An arginine on one of the target's helices stood at the heart of the site, with a patch of nonpolar side chains to one side and a loop rich in further arginines to the other. The target was a bacterial restriction endonuclease, and the binder an 89-residue helical miniprotein.

Target sequence: MRLVNVRHLLHRGTFASSVEATRIDTDIQNGIQRVCWPAGSGSFTLLNTPDGNGVKPIKNDFIAHLQEQGWQVEQRMRIASRIRPGKVDAVHRLQDGRHFAVEWETGNISSSHRALNKMAVGLLDGCLAGGALVLPSRQMYTYLTDRTGNYSEIEPYFPMWESLVVEGVLSVYVVEYDALSSTAPAIPKGTDGRALR

Starting binder: MNLEEKIKELEKAFEKMKKFADEEEKEDIEKAIKLLKKLEKVKDKKEKKKILKEFFEIVNGIDFSGNPEGFSEKAFEVLFFLIKLRQNL

A model of the two together, with the target as the first chain:
């Protein structure tokens, strides 16, 4: 899978310029490059049918890569929450005991807003040193389940998060297919019915 | 839009979401709504900040991603406005 853009909505303070932050970015970028379809093909190739591919399985190689790099994956973590720990795709624990959280978009535009707001509160409360959201480009979205959250839908709202005065990192990684094919297998969708993603 | 109108928009979004929530999530949503109503009535800056801290400690534990009728982009913009309000108090 290709990384086509990185947007740093927040990038301030000593962690942001640290070697540890650079290593986290390298792990994320290498994790993105590892994502392939079909499995083991070494490339991310989508069936060229509009709305033709599911979304939830796409992150599997990325999560596996981060786990191999020592990240905690698919963990329940309290990000500025006292009621219930929420599920987080991957977390890296910093030397100072703060965390870096990563979420891969599998929902709609509201899920993207939720992820960025949750991470922003985590930065303000001091439990996160940083967070990242990974989401498809508009071009990639064309071939995914309808209403999948994508870069073109969320980008107009970036000035909101950019307006925060807080130390730490909040970044958006934009991903895209390596190729389209009329003969590639479709990525499986979830359960039957109209609620599938 | 003024603060009262923003809070009403957010309360409306939570009420819709509550209809599709499980018992634990419904209780959390009800607590969030109660704190929003309290926020409307309180004028003291220190008390507003305390209410908003408690509100986000609940809201950050709620999963909105599985509820297609729960939360609009407008409701998330109001949540962000409350993040900014808390920071500036």
């Amino acid at each position: 899978m290709r990384l086509v853009n990185v947007r740093h909505l927040l990038h301030r303070g000593t962690f942001a310029s640290s070697v540890e932050a650079t290593r986290i970015d390298t792990d994320i970028q290498n994790g993105i490059q590892r994502v392939c379809w079909p499995a083991g093909s070494g490339s991310f190739t989508l069936l060229n049918t509009p709305d033709g591919n599911g979304v939830k399985p796409i992150k599997n190689d990325f999560i596996a890569h981060l786990q191999e790099q020592g990240w905690q994956v698919e963990q329940r973590m309290r990000i500025a929450s006292r009621i219930r720990p929420g599920k987080v795709d991957a977390v890296h624990r910093l030397q100072d005991g703060r965390h870096f959280a990563v979420e891969w978009e599998t929902g709609n535009i509201s899920s993207s807003h939720r992820a960025l707001n949750k991470m922003a509160v985590g930065l303000l409360d001091g439990c996160l040193a940083g967070g990242a959201l990974v989401l498809p480009s508009r071009q990639m979205y064309t071939y995914l389940t309808d209403r999948t959250g994508n870069y073109s839908e969320i980008e107009p709202y970036f000035p909101m998060w950019e307006s925060l005065v807080v130390e730490g990192v909040l970044s958006v990684y934009v991903v895209e297919y390596d190729a389209l094919s009329s003969t590639a297998p479709a990525i499986p969708k979830g359960t039957d019915g109209r609620a599938l993603r | 839009m003024n603060l009262e109108e923003k809070i009403k928009e957010l309360e409306k979004a939570f009420e819709k979401m509550k209809k599709f929530a499980d018992e634990e999530e419904k209780e959390d949503i009800e607590k969030a709504i109660k704190l929003l109503k309290k926020l409307e009535k309180v004028k003291d800056k220190k008390e507003k900040k305390k209410i908003l801290k408690e509100f986000f400690e609940i809201v950050n534990g709620i999963d909105f991603s599985g509820n297609p009728e729960g939360f609009s982009e407008k409701a998330f913009e109001v949540l962000f406005f409350l993040i900014k309000l808390r920071q500036n108090l």

All structures and outcomes here are computer predictions, and real binding may differ.

At the start, binder helix 4 lay along the target from I109 to V165. Helix 3 met the target's R82 and V121, the following loop passed its central R114, and acids on helix 2 paired with its R84. Each round placed substitutions in the reference, the best binder so far.

## Round 1: D63G, E77R, K84M

Binder D63, in the loop, only grazed target R114. On helix 4, E77 rested on target Y157, while K84 lay against target L164 and hydrogen-bonded to the S163 backbone. The modelled interaction got weaker. G63 had no lasting contact, R77 merely brushed target M160, and M84 kept the packing without the hydrogen bond. Any of these losses could have mattered.

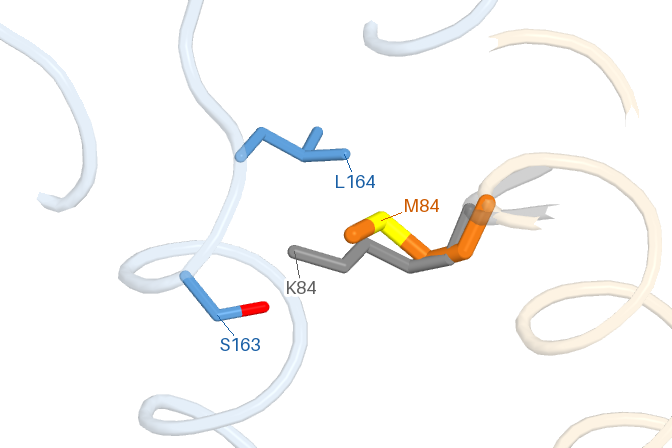
K84M beside target S163 and L164, with the old side chain gray, the new one orange and target residues blue. The close-ups each come from a single predicted structure, whose polar contacts are dashed; a bond that most other predictions lack is treated as absent in the text.

## Round 2: E73D, I83A, K84F

On binder helix 4, E73 touched target I109, I83 packed against target N117 and V121, and K84 met target S163 and L164. The modelled interaction became much weaker, with no reliable placement of the binder. Alanine may have left a gap, and phenylalanine lacks lysine's hydrogen-bonding tip, but the causes could not be separated.

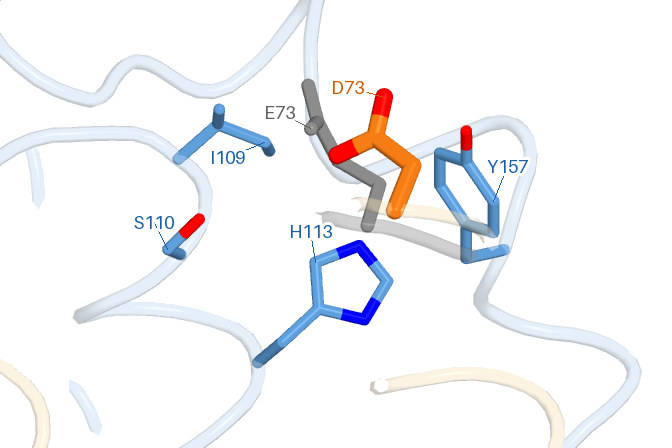
E73D overlaid on the reference pose, near target I109, S110, H113 and Y157.

## Round 3: D63R, F76Y, Q87R

Binder D63 skimmed target R114, and F76 sat against target S110, H113 and R114. Q87 touched target L124 and hydrogen-bonded to the V165 backbone. A large weakening of the modelled interaction followed, and the pose was uncertain. Adding positive charge against an arginine-rich surface was one plausible cause.

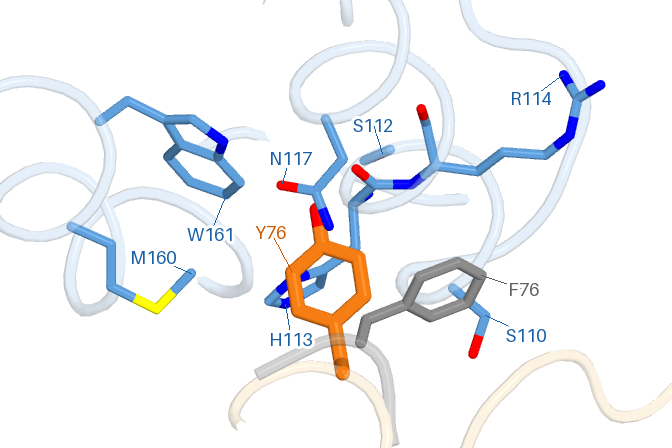
F76Y overlaid on the reference pose, among target residues including S110, H113 and R114.

## Round 4: D63L, R86T

Binder D63 lay at the edge of target R114, and R86, on helix 4, formed a salt bridge with target D125. The modelled interaction was far weaker, leaving no trustworthy pose. Threonine was probably too short to reach target D125, and leucine offered no charge to complement R114.

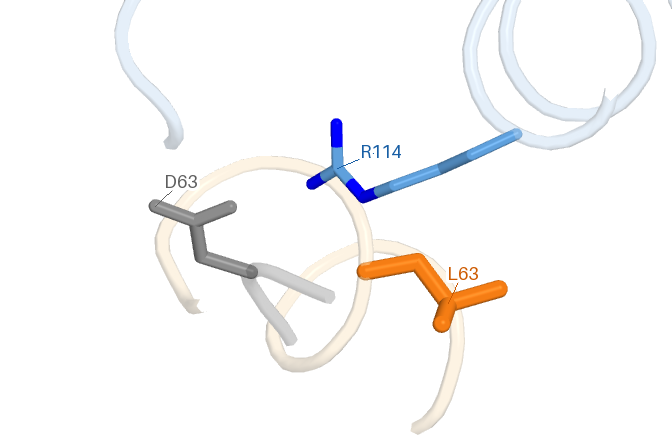
D63L overlaid on the reference pose, beside target R114.

## Round 5: E57L, F80I

Binder E57, on helix 3, made a salt bridge with target R82 and backbone hydrogen bonds to that loop. F80 packed against target M160, W161 and L164. The modelled interaction weakened sharply. L57 still lay on the loop, and binder E54 took over the salt bridge, but I80 fell short of target L164. Poorer coverage of the nonpolar patch may have contributed.

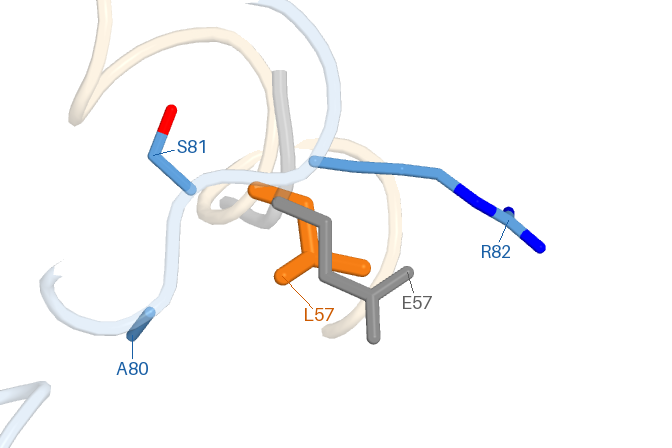
E57L against target A80, S81 and R82.

## Round 6: F64T, R86K

The binder's loop residue F64 rested on target R114, and R86 paired with target D125. This pair weakened the modelled interaction. T64 and K86 hardly reached those partners, suggesting that positive charge alone was not enough at binder position 86.

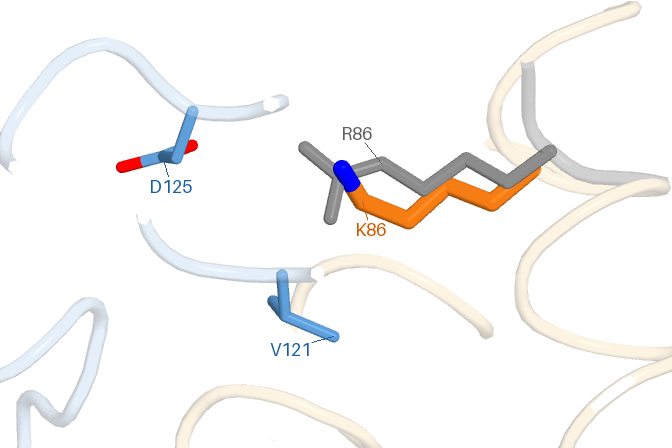
R86K near target V121 and D125.

## Round 7: E25Y, R86V

Binder E25, on helix 2, had only a glancing contact with target R84, while R86 bridged to target D125. The modelled interaction came out much weaker, and the binder could not be placed with confidence. Valine, like threonine, is short and favors helices less than arginine, though the tyrosine could also have been responsible.

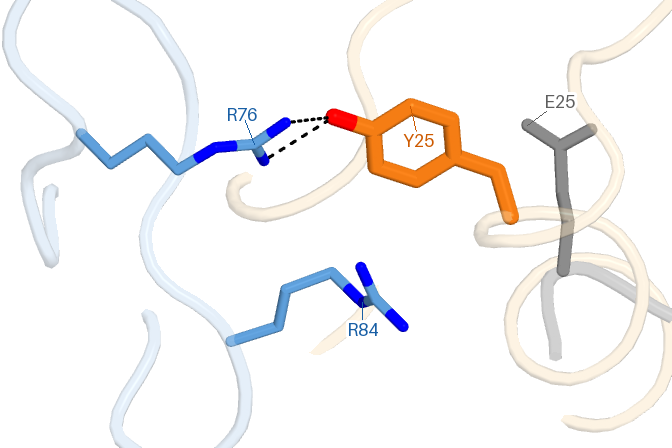
E25Y near target R76 and R84.

## Round 8: N60F, F76W, R86Y

Binder N60, on helix 3, touched target K118 and V121 and hydrogen-bonded to the I79 backbone. F76 lay on target S110, H113 and R114, and R86 paired with target D125. The modelled interaction got much stronger, and this variant became the reference.

F60 spread across target A80, N117, K118 and V121, while W76 packed on target S110 and H113. Y86 both leaned on target D125 and hydrogen-bonded to it. Elsewhere, binder K53 gained a salt bridge to target D125, and binder E25 and D63 to target R194, although binder E57 lost its bridge. The larger rings probably filled the interface better, but no single substitution could take the credit.

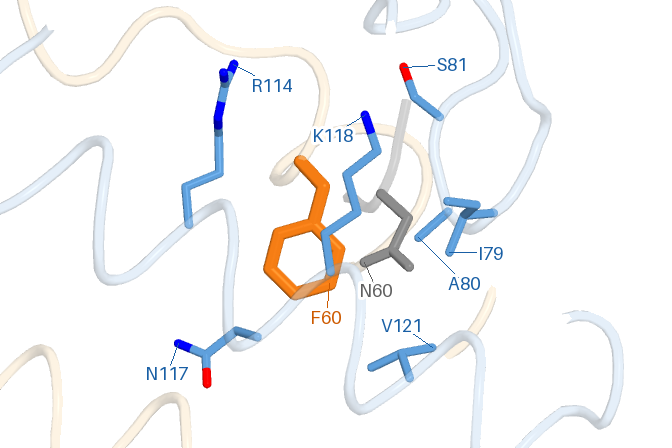
N60F among target residues including A80, N117, K118 and V121.

## Round 9: D63E, E73S

In the new reference, binder D63 paired with target R194 but sat close to the like-charged D192, and binder E73 rested on target Y157. The modelled interaction strengthened, so both substitutions were carried forward. E63 bridged to target R76, and S73 hydrogen-bonded to target H113 while still touching Y157. Binder E57 regained its salt bridge, whereas F64 lost its packing. Glutamate's extra reach may have found a less repulsive setting, and serine's hydroxyl may have helped too.

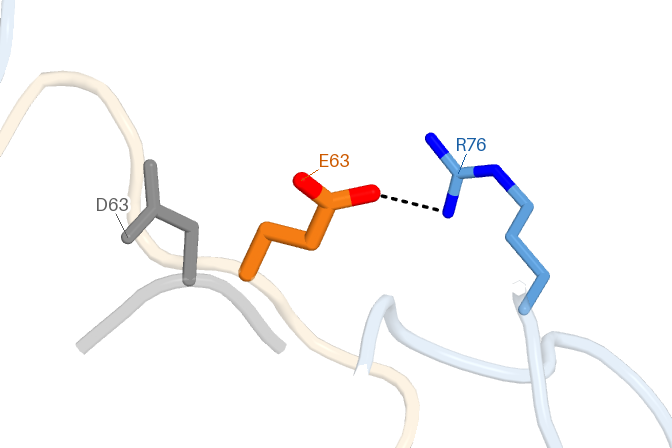
D63E beside target R76, with the previous binder overlaid on the new pose.

## Round 10: F56Q, F80H

Binder F56, on helix 3, packed against target V121, and F80 covered target M160, W161 and L164. The modelled interaction turned far weaker, with no dependable pose. Both replacements were polar and presumably suited these greasy surfaces poorly.

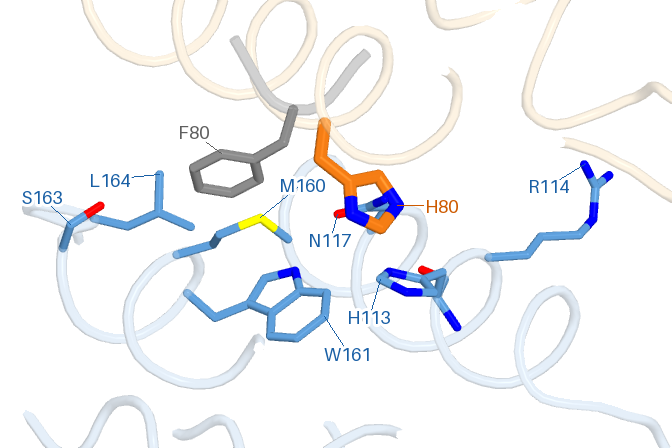
F80H overlaid on the reference pose, near target residues including M160, W161 and L164.

## Round 11: K53Y, F71N

Binder K53, on helix 3, now sat near the like-charged target R82, and the loop residue F71 hydrogen-bonded through its backbone to target S110. The result was a much weaker modelled interaction. Y53 hydrogen-bonded to target R82, but N71 scarcely met target N108 and S110, and binder E69 and S73 lost their hydrogen bonds. The phenylalanine ring may have been holding the loop in shape.

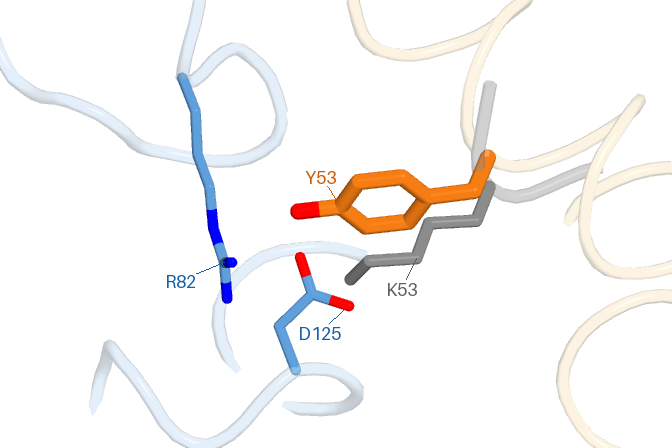
K53Y near target R82 and D125.

## Round 12: G61Y, I83H

Binder G61, on helix 3, brushed target S81, R84 and R114, while I83 packed on target N117 and V121. The modelled interaction weakened greatly, and the placement became doubtful. Tyrosine may have been too bulky for the glycine's spot, and histidine, like alanine, may have matched target V121 less well than isoleucine.

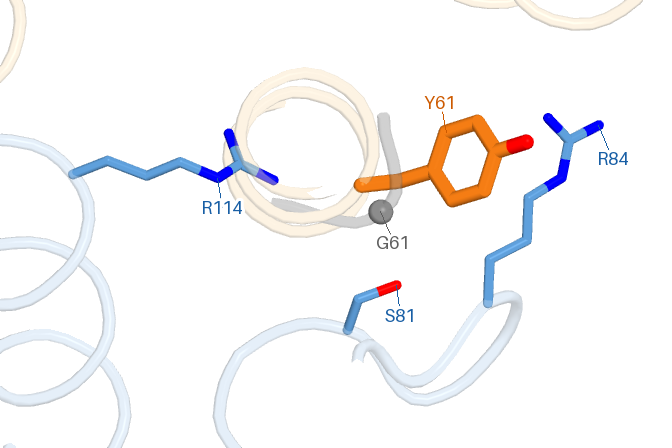
G61Y overlaid on the reference pose, near target S81, R84 and R114.

## Round 13: E57R, V59D

Binder E57 held target S81 and R82, and V59 hydrogen-bonded through its backbone to target R114. The modelled interaction grew weaker. D59 added a salt bridge to target R114, but R57 made no stable contact, the pose shifted, and binder E24 and D28 lost target R84. Repulsion from the arginine-rich loop was a likely factor.

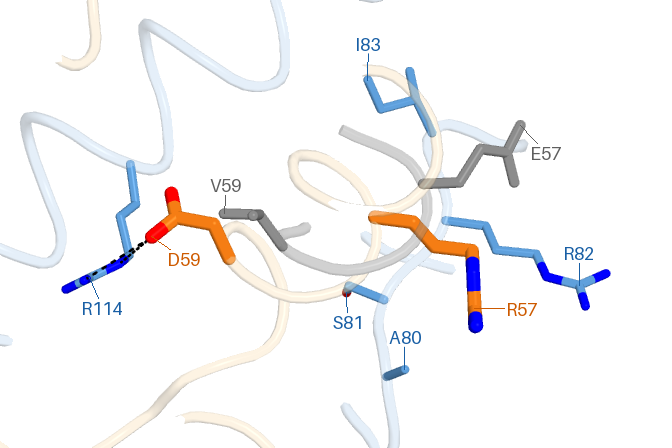
E57R and V59D near target A80, S81, R82, I83 and R114.

## Round 14: E24Y, K53H

Binder E24, on helix 2, formed a salt bridge with target R84, and K53 lay near target R82. Together the substitutions made the modelled interaction weaker. H53 hydrogen-bonded to target R82, but Y24 only grazed target R197, and binder Y86 and Q87 lost some packing. The missing salt bridge may have outweighed any relief of repulsion.

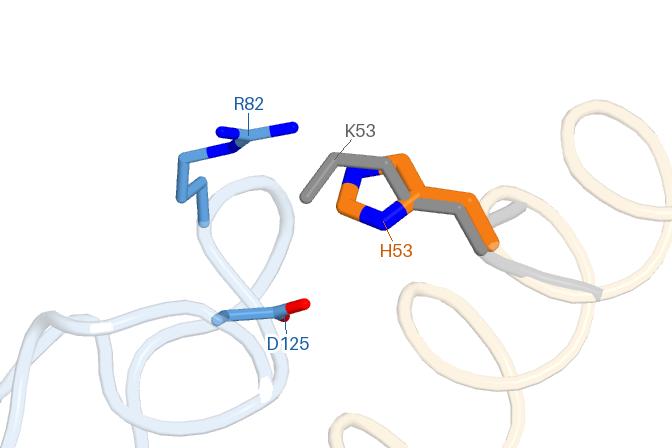
K53H near target R82 and D125.

## Round 15: F60I, F80V

Binder F60 packed against target A80, R114, N117 and K118, and F80 against target M160, W161 and L164. The modelled interaction fell to a much weaker level, without a credible pose. Both new side chains were nonpolar, which suggested that size or ring shape also mattered at one or both positions.

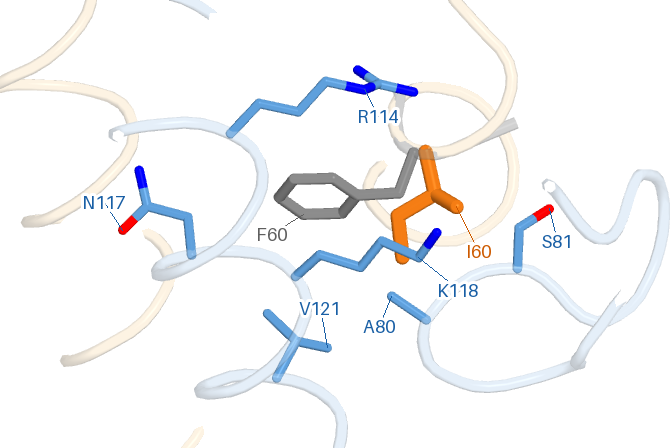
F60I overlaid on the reference pose, among target residues including A80, R114, N117 and K118.

## What the predictions favor

The best design came from round 9 and carried N60F, D63E, E73S, F76W and R86Y. Its pose was confidently predicted, and its modelled interaction was much stronger than the starting binder's.

Final binder: MNLEEKIKELEKAFEKMKKFADEEEKEDIEKAIKLLKKLEKVKDKKEKKKILKEFFEIVFGIEFSGNPEGFSSKAWEVLFFLIKLYQNL

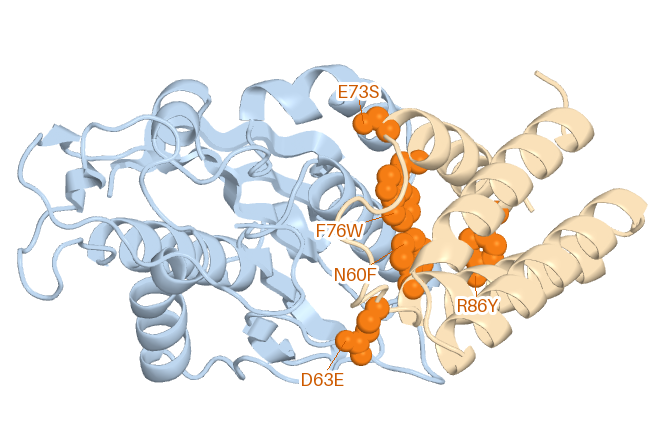
The final complex, with the target pale blue, the binder pale orange and side chains that differ from the start as orange spheres.

Because substitutions always came in groups, the preferences at single positions remain inferences. The predictions favored an aromatic core on the binder: F60 by target N117 and K118, W76 by target S110 and H113, and F80 on target M160, W161 and L164, with binder F56 and I83 covering target V121. Around it, they favored binder acids at 24, 28, 57 and 63, facing target R84, R82 and R76. They also favored hydrogen bonds from binder S73 to target H113, binder Y86 to target D125, and binder K84 and Q87 to the target backbone at S163 and V165.

On the binder, they argued against smaller or polar residues in the core, short side chains at 86, bulk at G61, loss of the F71 ring, and arginines facing the target's own.